# Editing an antibody Fv against Immunity protein 50

The target is Immunity protein 50 of a polymorphic toxin system from Actinomycetes, or possibly one domain of it.

Target sequence: MTYVPNALLSRLVGDRLVAVTFVLDDYLQLQFDAADMNVDAWPRVTHVDRTWTAVDLGYADSLRHLCGATVTSTSERAGDGLRITFDTGEIHIDPTRDEVHVEVAVLTLRPEPGSRHPGEWMCWRVGEDSFEHLR

Starting Fv, numbered sequentially along each chain: VH: QITLKESGPTLVKPTQTLTLTCTFSGFSLDEPGVAVSWIRQPPGKALEWLALIFENGGTENNPSLKSRLTVTKDTSKNQVVLTMTNMDPVDTATYYCARSGPYPEFDYWGQGTLVTVSS VL: DIQMTQSPSSLSTSVGDRVTITCRASQGIKRKLAWYQQKPGKAPKLLIYEASTLQSGVASRFSGSGSGTDFTFTISSLQPEDVATYFCQQVYSYPFTFGQGTKLEIK

This is the structural model for those sequences.
């Protein structure tokens, strides 16, 4: 199957963000209704007119406030990274070259309950797809 | 069942170009997050990663060797090809191809092929 | 390049013993570390990825731990079929690099 930008990330549309886990010295995990996403660098978080980065006071609160929100759209674009847009805000995964070296993010889509089919996954890496600009 | 197999010459003279082919089955190199790497192991020594090729055709090469390495793929044949120029006796090693995905660690390996470089 | 240093370089112990092998990275690599088993004349076999996650089909006596620079691989109760060389590998940054290996033998 040839990769189509946003084909897998857009599978999050309609899911809620149900948990956020800070794994020290490793990744940020975003848990959705039917998917998990590990992000190897701190994404930007936007609510209304304000954007938080990892150095801002209240960054963890900005992620917590997205819990319960529903994904309304997603995008993958060269030079722009990954965007997950919620009814109440947005997560923007666009790390700097110093923040990531190989993996940027891994999405794992869980199979439907009772399905015999394995889940699907996507790994975004430095230098390919939406992260070609980090080469 | 995922399998990979290396093929090519087992004896190469110094200065010649080595061409090895990795033929695989049970997966396609156009699947999201899949990559195929080449790794070598000189007799009795540590493994050395050489290069990889991603599903989109992009490559990463070991910088110590990057001017000598070319990796290409033929998705319709389930093949990846390594070309390494200007071979030297220090390049004598067992050469492996291996798959990764979704994580970068190599979950499936070929059996390896010993390439000897000597006059 | 990130150097991976294993200890010990060789180890001889008895069936049923606990085996511990360590791997140190020359700089922080988060949990981007694999452990492989390699028997003579064979390709490496992935045992553990992401420092501690057991690969499918791998026996539960194998385990891994650590993050940052210091990593540990353990066989809880050595079996005869575990005679092999064990390698760590970082996948944190290019080029990917391997430890020099630990040869494991049974007394």
């Amino acid at each position: 199957m040839t990769y189509v930008p946003n084909a897998l990330l857009s599978r999050l549309v309609g899911d809620r963000l149900v948990a956020v886990t800070f794994v020290l010295d490793d990744y940020l995990q975003l848990q959705f209704d039917a998917a998990d996403m590990n992000v190897d660098a701190w994404p930007r978080v936007t609510h209304v007119d304000r954007t938080w980065t990892a150095v801002d006071l209240g960054y963890a609160d900005s992620l917590r406030h997205l819990c319960g929100a529903t994904v309304t759209s997603t995008s993958e674009r060269a030079g722009d990274g990954l965007r997950i847009t919620f009814d109440t805000g947005e997560i923007h995964i666009d790390p700097t070259r110093d923040e990531v070296h190989v993996e940027v993010a891994v999405l794992t889509l869980r199979p439907e309950p009772g399905s015999r089919h394995p889940g699907e996954w996507m790994c975004w890496r430095v230098g390919e797809d939406s992260f070609e600009h980090l080469r | 069942q995922i399998t990979l197999k290396e093929s090519g010459p087992t004896l190469v003279k110094p200065t010649q170009t080595l061409t090895l082919t990795c033929t695989f089955s049970g997966f396609s190199l156009d699947e999201p997050g899949v990559a195929v790497s080449w790794i070598r192991q000189p007799p009795g020594k540590a493994l050395e990663w050489l290069a990889l090729i991603f599903e989109n055709g992009g490559t990463e090469n070991n910088p110590s060797l990057k001017s000598r390495l070319t990796v290409t793929k033929d998705t319709s044949k389930n093949q990846v090809v390594l070309t390494m120029t200007n071979m030297d006796p220090v390049d004598t090693a067992t050469y492996y191809c291996a798959r990764s995905g979704p994580y970068p660690e190599f979950d499936y390996w070929g059996q390896g092929t010993l390439v000897t470089v000597s006059s | 390049d990130i150097q991976m240093t294993q200890s010990p370089s060789s180890l001889s112990t008895s069936v049923g013993d606990r085996v511990t092998i360590t791997c140190r990275a020359s700089q922080g690599i988060k949990r981007k570390l694999a452990w492989y088993q390699q028997k003579p004349g064979k390709a490496p076999k992935l045992l553990i990825y992401e420092a501690s996650t057991l690969q499918s089909g791998v026996a539960s006596r194998f385990s891994g731990s650590g993050s940052g620079t210091d990593f540990t691989f353990t066989i809880s109760s050595l079996q005869p079929e575990d005679v092999a060389t064990y390698f760590c590998q970082q996948v944190y940054s290019y080029p990917f690099t391997f430890g020099q290996g630990t040869k494991l033998e049974i007394k």

Every structure and outcome here is computed, and none has been checked by experiment.

## Step 1: VH proline 32 to aspartate, VL phenylalanine 96 to leucine

VH Pro32 rests against target Tyr3, Leu8 and Met122, and VL Phe96 against target Val102. The variant is a poorer predicted binder, so the starting design remains the template, the best design so far.

VH Asp32 sits near target Glu128 and Asp129, where repulsion is likely, and the smaller leucine hardly reaches Val102. Either could be responsible.

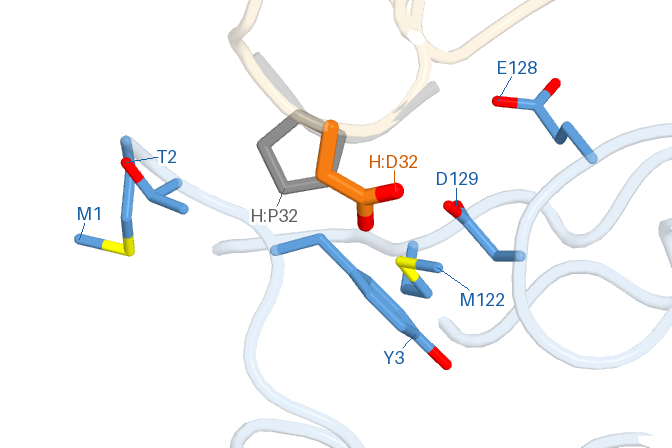
VH proline 32 to aspartate near target Tyr3, Glu128 and Asp129, with the old binder laid onto the new pose (old side chain gray, new orange, target blue). In every panel, a dashed line is a polar contact in that particular model; the text goes by what most predictions agree on, which may be fewer bonds.

## Step 2: VL arginine 31 to lysine, VL glutamate 50 to aspartate

VL Arg31 forms a salt bridge with target Asp26, while VL Glu50 lies near the like charges of target Asp26 and Glu103. Predicted affinity is about the same, and the template stays.

Both shorter side chains largely withdraw from the target, so a lost attraction may cancel a relieved repulsion.

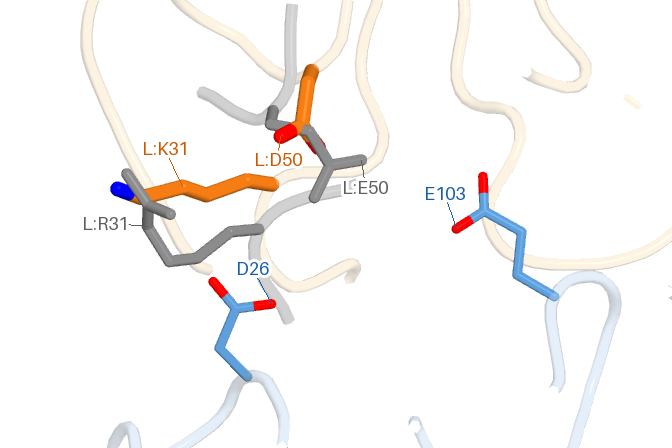
VL arginine 31 to lysine and glutamate 50 to aspartate, with target Asp26 and Glu103.

## Step 3: VH proline 32 to valine, VH proline 102 to tryptophan

VH Pro32 meets target Tyr3, Leu8 and Met122, and VH Pro102 leans on target Trp121. The pair is predicted to be very harmful and is dropped.

No reliable bound arrangement emerges, so contacts cannot explain the loss. Removing two prolines may reshape the loops, or the tryptophan may not fit.

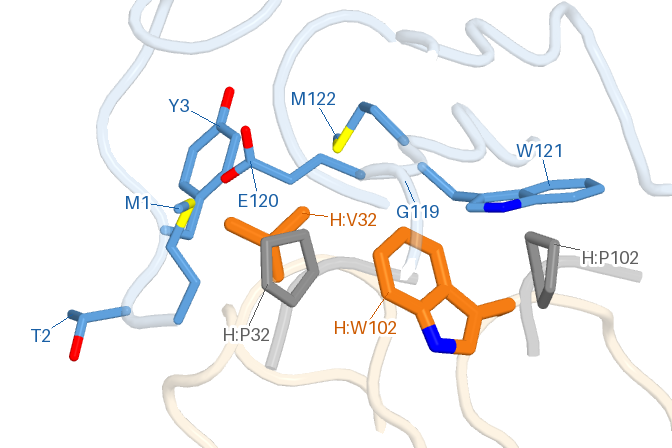
VH proline 32 to valine and proline 102 to tryptophan, with target Tyr3, Trp121 and Met122.

## Step 4: VH proline 32 to glycine, VH asparagine 56 to serine

VH Pro32 occupies that same hydrophobic patch, while VH Asn56 only grazes target Glu128 and Asp129. This variant comes out ahead in the prediction and becomes the template.

Neither new residue makes much contact, but other positions do. VH Asp30 trades its contact with target Met1 for a backbone hydrogen bond to Tyr3, VH Val34 meets target Trp121, and the backbone of VH Gly101 bonds to target Arg125. Glycine, flexible and without a side chain, may let the loop settle closer, though the serine could also contribute.

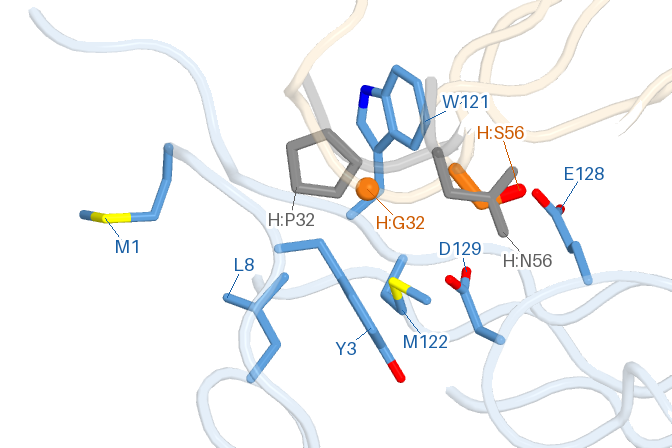
VH proline 32 to glycine and asparagine 56 to serine, with target Tyr3, Met122, Glu128 and Asp129.

## Step 5: VH proline 102 to methionine, VL lysine 30 to arginine

VH Pro102 touches target Trp121, and VL Lys30 touches target Asp25. Together the edits are predicted to stabilize the complex, and both join the template.

The methionine spans target Val106 and Trp121. The arginine keeps the Asp25 contact, hydrogen-bonds to the backbones of target Asp26 and Asp40, and forms a salt bridge with Asp40. A longer nonpolar chain plausibly suits the first patch, and arginine's several hydrogen-bond donors the acidic second, but their shares cannot be separated.

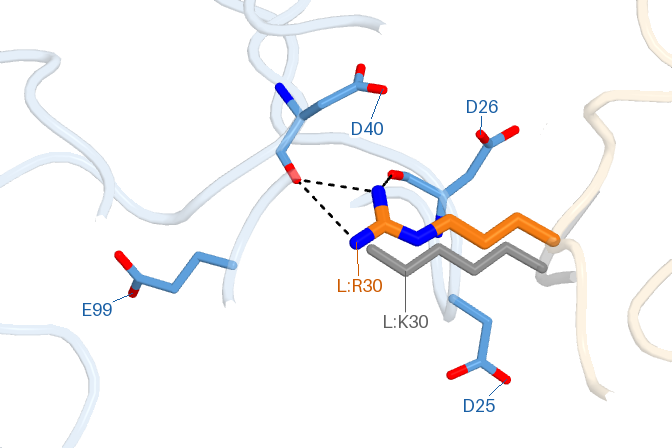
VL lysine 30 to arginine, with target Asp25, Asp26 and Asp40.

## Step 6: VH glutamate 55 to serine, VH threonine 59 to glutamate

VH Glu55 lies against target Tyr3, close to the acidic Glu128 and Asp129. VH Thr59 brushes target Arg135. Predicted affinity is lower, leaving the template unchanged.

Serine removes the like charge but gives up Tyr3, and the new glutamate scarcely meets Arg135. The lost packing may outweigh the electrostatic relief.

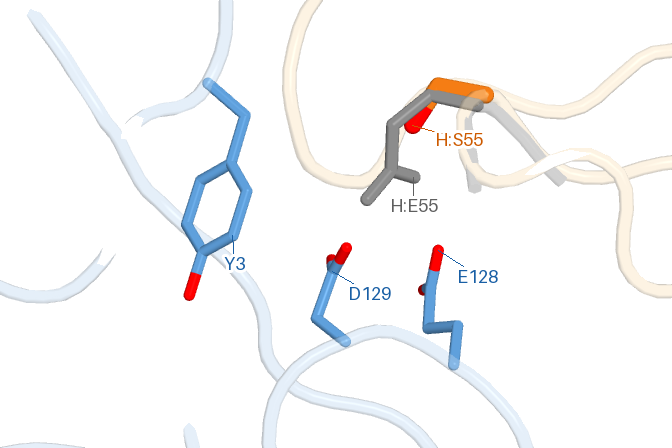
VH glutamate 55 to serine, with target Tyr3, Glu128 and Asp129.

## Step 7: VH glycine 32 to phenylalanine, VH phenylalanine 54 to tyrosine

VH Gly32 skims the target around Tyr3 and Met122, and VH Phe54 lies against target Arg125 and Glu128. The result falls far behind in the prediction and is discarded.

The tyrosine keeps both partners. VH Phe32 reaches target Tyr3, Leu8 and Met122, but VH Asp30 loses target Thr2 and its backbone bond to Tyr3, and VH Pro104 loses target Val102. Bulk may push the loop away, although the added hydroxyl could also matter.

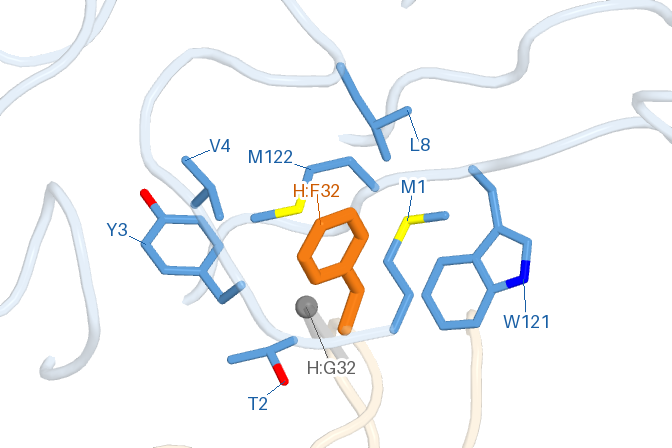
VH glycine 32 to phenylalanine, with target Tyr3, Leu8 and Met122.

## Step 8: VL lysine 32 to tyrosine, VL tyrosine 94 to isoleucine

VL Lys32 forms salt bridges with target Asp40 and Glu103, and VL Tyr94 covers target Val102. These edits are predicted to destabilize the complex severely, so the template stands.

The Fv can no longer be placed with confidence. Neutral tyrosine cannot replace the salt bridges, a plausible cause alongside the lost ring at VL 94.

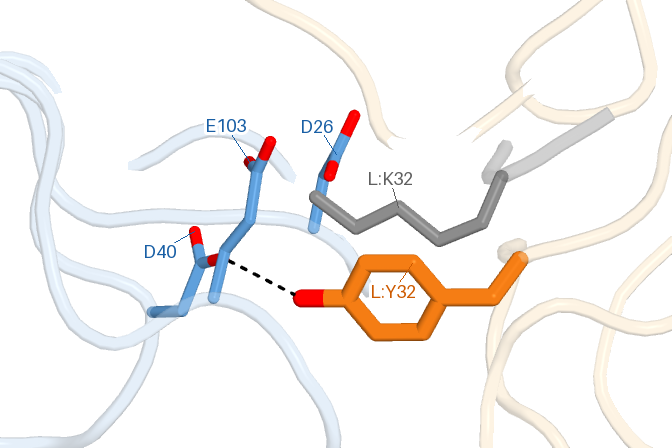
VL lysine 32 to tyrosine, with target Asp26, Asp40 and Glu103.

## Step 9: VH phenylalanine 54 to leucine, VH proline 104 to valine

VH Phe54 contacts target Arg125 and Glu128, while VH Pro104 contacts target Val102 and Glu103. The combination is predicted to be harmful and is not kept.

Leucine loses Arg125, whereas valine retains both partners. Elsewhere, VL Ser93 gains target His101 and VL Arg30 stops resting against target Asp26. A flat ring may suit Arg125 better, or proline's rigidity may support its loop.

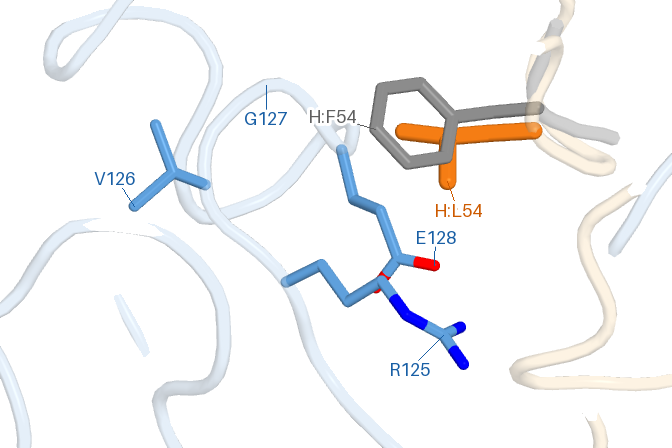
VH phenylalanine 54 to leucine, with target Arg125 and Glu128.

## Step 10: VH glutamate 31 to tryptophan, VL tyrosine 92 to tryptophan

VH Glu31 touches target Met1, and VL Tyr92 both touches and hydrogen-bonds to target His101. This is a poorer predicted binder, and the template holds.

VH Trp31 finds target Leu8 and Trp121, and other VH contacts appear. However, VL Trp92 lacks the bond to His101, and VL Arg30 loses its bond to the backbone of target Asp40. Extra hydrophobic contact apparently does not repay these polar losses.

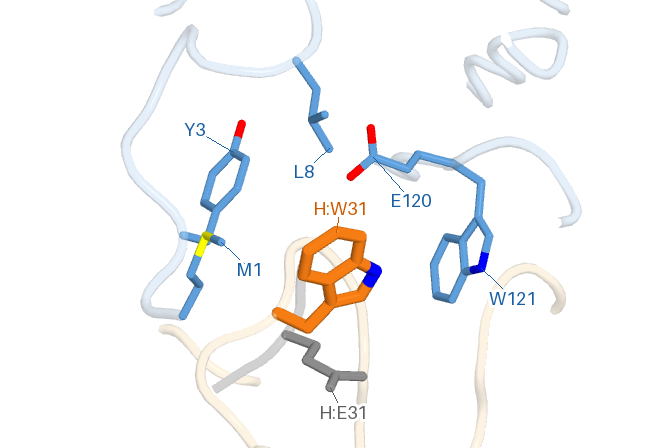
VH glutamate 31 to tryptophan, with target Met1, Leu8 and Trp121.

## Step 11: VH glutamate 55 to glutamine, VH threonine 59 to glutamate

VH Glu55 touches target Tyr3 beside Glu128 and Asp129, and VH Thr59 just reaches target Arg135. The edits are predicted to be harmless but bring no clear gain, so neither is adopted.

Glutamine keeps Tyr3 and hydrogen-bonds to Asp129, while the backbone of VH Glu59 bonds to Arg135. Step 6 differs only at VH 55, so glutamine outperforms serine here, probably through its longer reach.

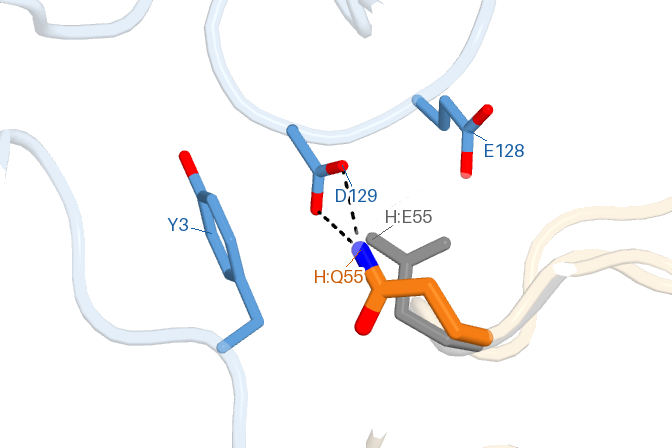
VH glutamate 55 to glutamine, with target Tyr3, Glu128 and Asp129.

## Step 12: VL lysine 32 to threonine, VL tyrosine 94 to valine

VL Lys32 pairs with target Asp40 and Glu103, and VL Tyr94 sits on target Val102. Predicted affinity is far lower, and the template is retained.

There is no dependable complex to inspect. As in step 8, the charge and the ring disappear together, so either or both may be essential.

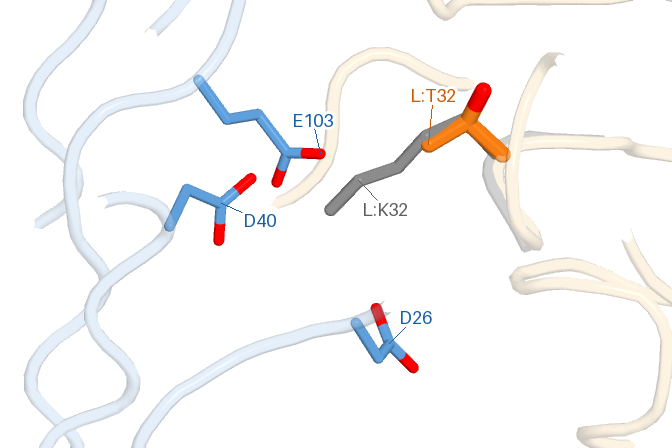
VL lysine 32 to threonine near target Asp40 and Glu103, with the variant laid onto the template's pose.

## Step 13: VH glutamate 31 to isoleucine, VL phenylalanine 96 to histidine

VH Glu31 meets target Met1, and VL Phe96 meets target Val102. The prediction puts this variant far behind, and it is set aside.

Isoleucine finds no lasting contact. Histidine still touches Val102, but VH Pro104 no longer does, and VL Lys32 fits less closely against target Glu103. A polar ring may disturb the hydrophobic cluster around the valine, though its effect is not isolated.

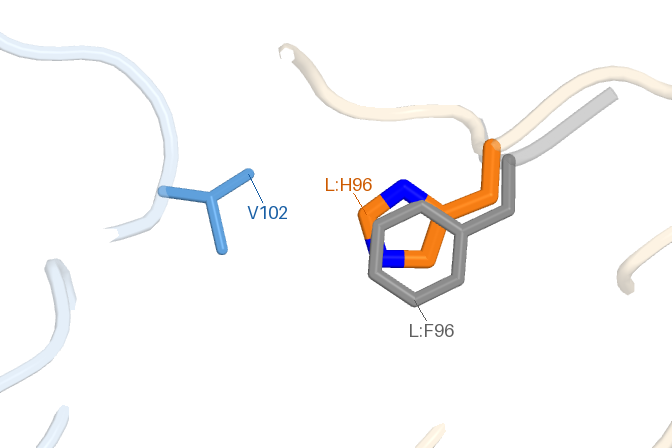
VL phenylalanine 96 to histidine, with target Val102.

## Step 14: VH aspartate 30 to tryptophan, VL tyrosine 92 to histidine

VH Asp30 touches target Thr2 and shares a backbone bond with Tyr3, while VL Tyr92 bonds to target His101. The pair is predicted to destabilize the complex and is left out.

Tryptophan shifts to target Met1, and VL His92 touches His101 without bonding. Losing both hydrogen bonds seems to outweigh reduced repulsion at VH Glu55 and a new salt bridge from VL Arg30 to target Asp26.

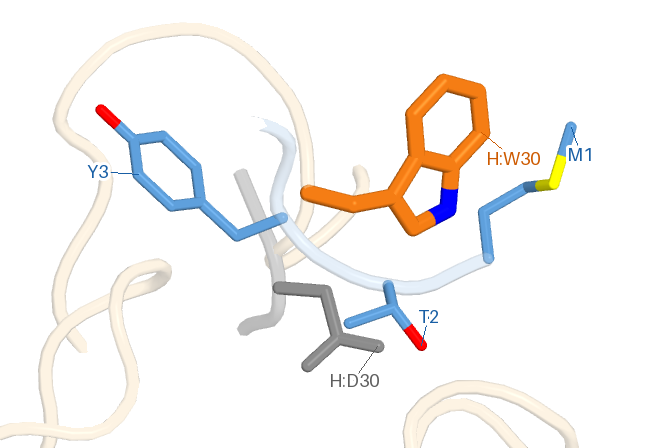
VH aspartate 30 to tryptophan, with target Met1, Thr2 and Tyr3.

## Step 15: VH glutamate 31 to tryptophan, VH phenylalanine 54 to histidine

VH Glu31 rests on target Met1, and VH Phe54 on target Arg125 and Glu128. Predicted affinity is lower, so the template is unchanged.

Tryptophan reaches target Leu8, and histidine keeps both partners while adding a hydrogen bond to Glu128. VH Asp30 loses target Thr2, but otherwise the contacts do little to explain the decline.

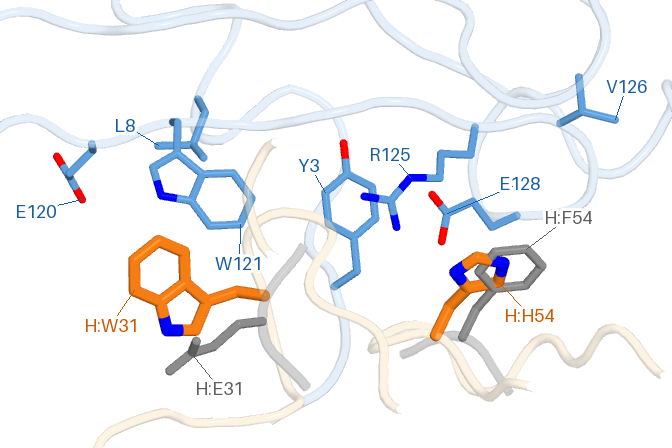
VH glutamate 31 to tryptophan and phenylalanine 54 to histidine, with target Leu8, Arg125 and Glu128.

## The final design

The best design is the template from step 5, carrying VH Gly32, VH Ser56, VH Met102 and VL Arg30. It is a far better predicted binder than the start, with an interface modelled at moderate confidence.

Final sequence: VH: QITLKESGPTLVKPTQTLTLTCTFSGFSLDEGGVAVSWIRQPPGKALEWLALIFESGGTENNPSLKSRLTVTKDTSKNQVVLTMTNMDPVDTATYYCARSGMYPEFDYWGQGTLVTVSS VL: DIQMTQSPSSLSTSVGDRVTITCRASQGIRRKLAWYQQKPGKAPKLLIYEASTLQSGVASRFSGSGSGTDFTFTISSLQPEDVATYFCQQVYSYPFTFGQGTKLEIK

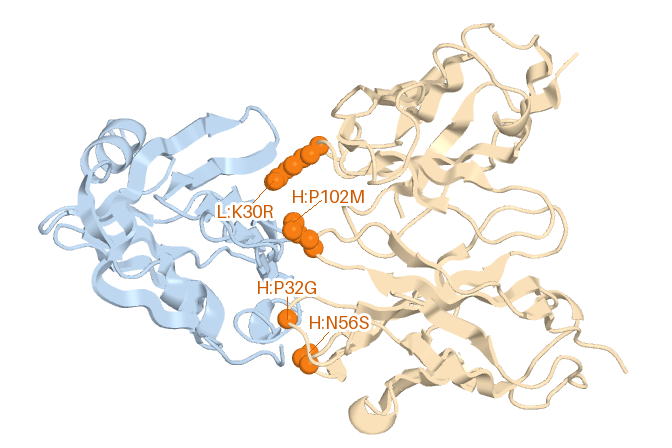
The whole final complex, with the target pale blue, the binder pale orange and the changed side chains as orange spheres.

## What this target wants

The predictions favor positive side chains at VL 30, 31 and 32, facing target Asp26, Asp40 and Glu103. They also favor hydrophobic cover: VL Tyr94, VL Phe96 and VH Pro104 around target Val102, flexible VH Met102 over target Val106 and Trp121, and aromatic VH Phe54 against target Arg125.

The preferred designs keep VL Tyr92's hydrogen bond to target His101 and a side chain at VH 55 long enough to reach target Tyr3. Glycine at VH 32 accompanies close backbone bonding to target Tyr3 and Arg125.

The predictions discourage larger residues at VH 32, tryptophan at VH 30, 31 or 102, smaller or polar replacements for VL Phe96, and removing VL Lys32 together with VL Tyr94. Because the edits come in pairs, most of these single-position preferences remain inferences.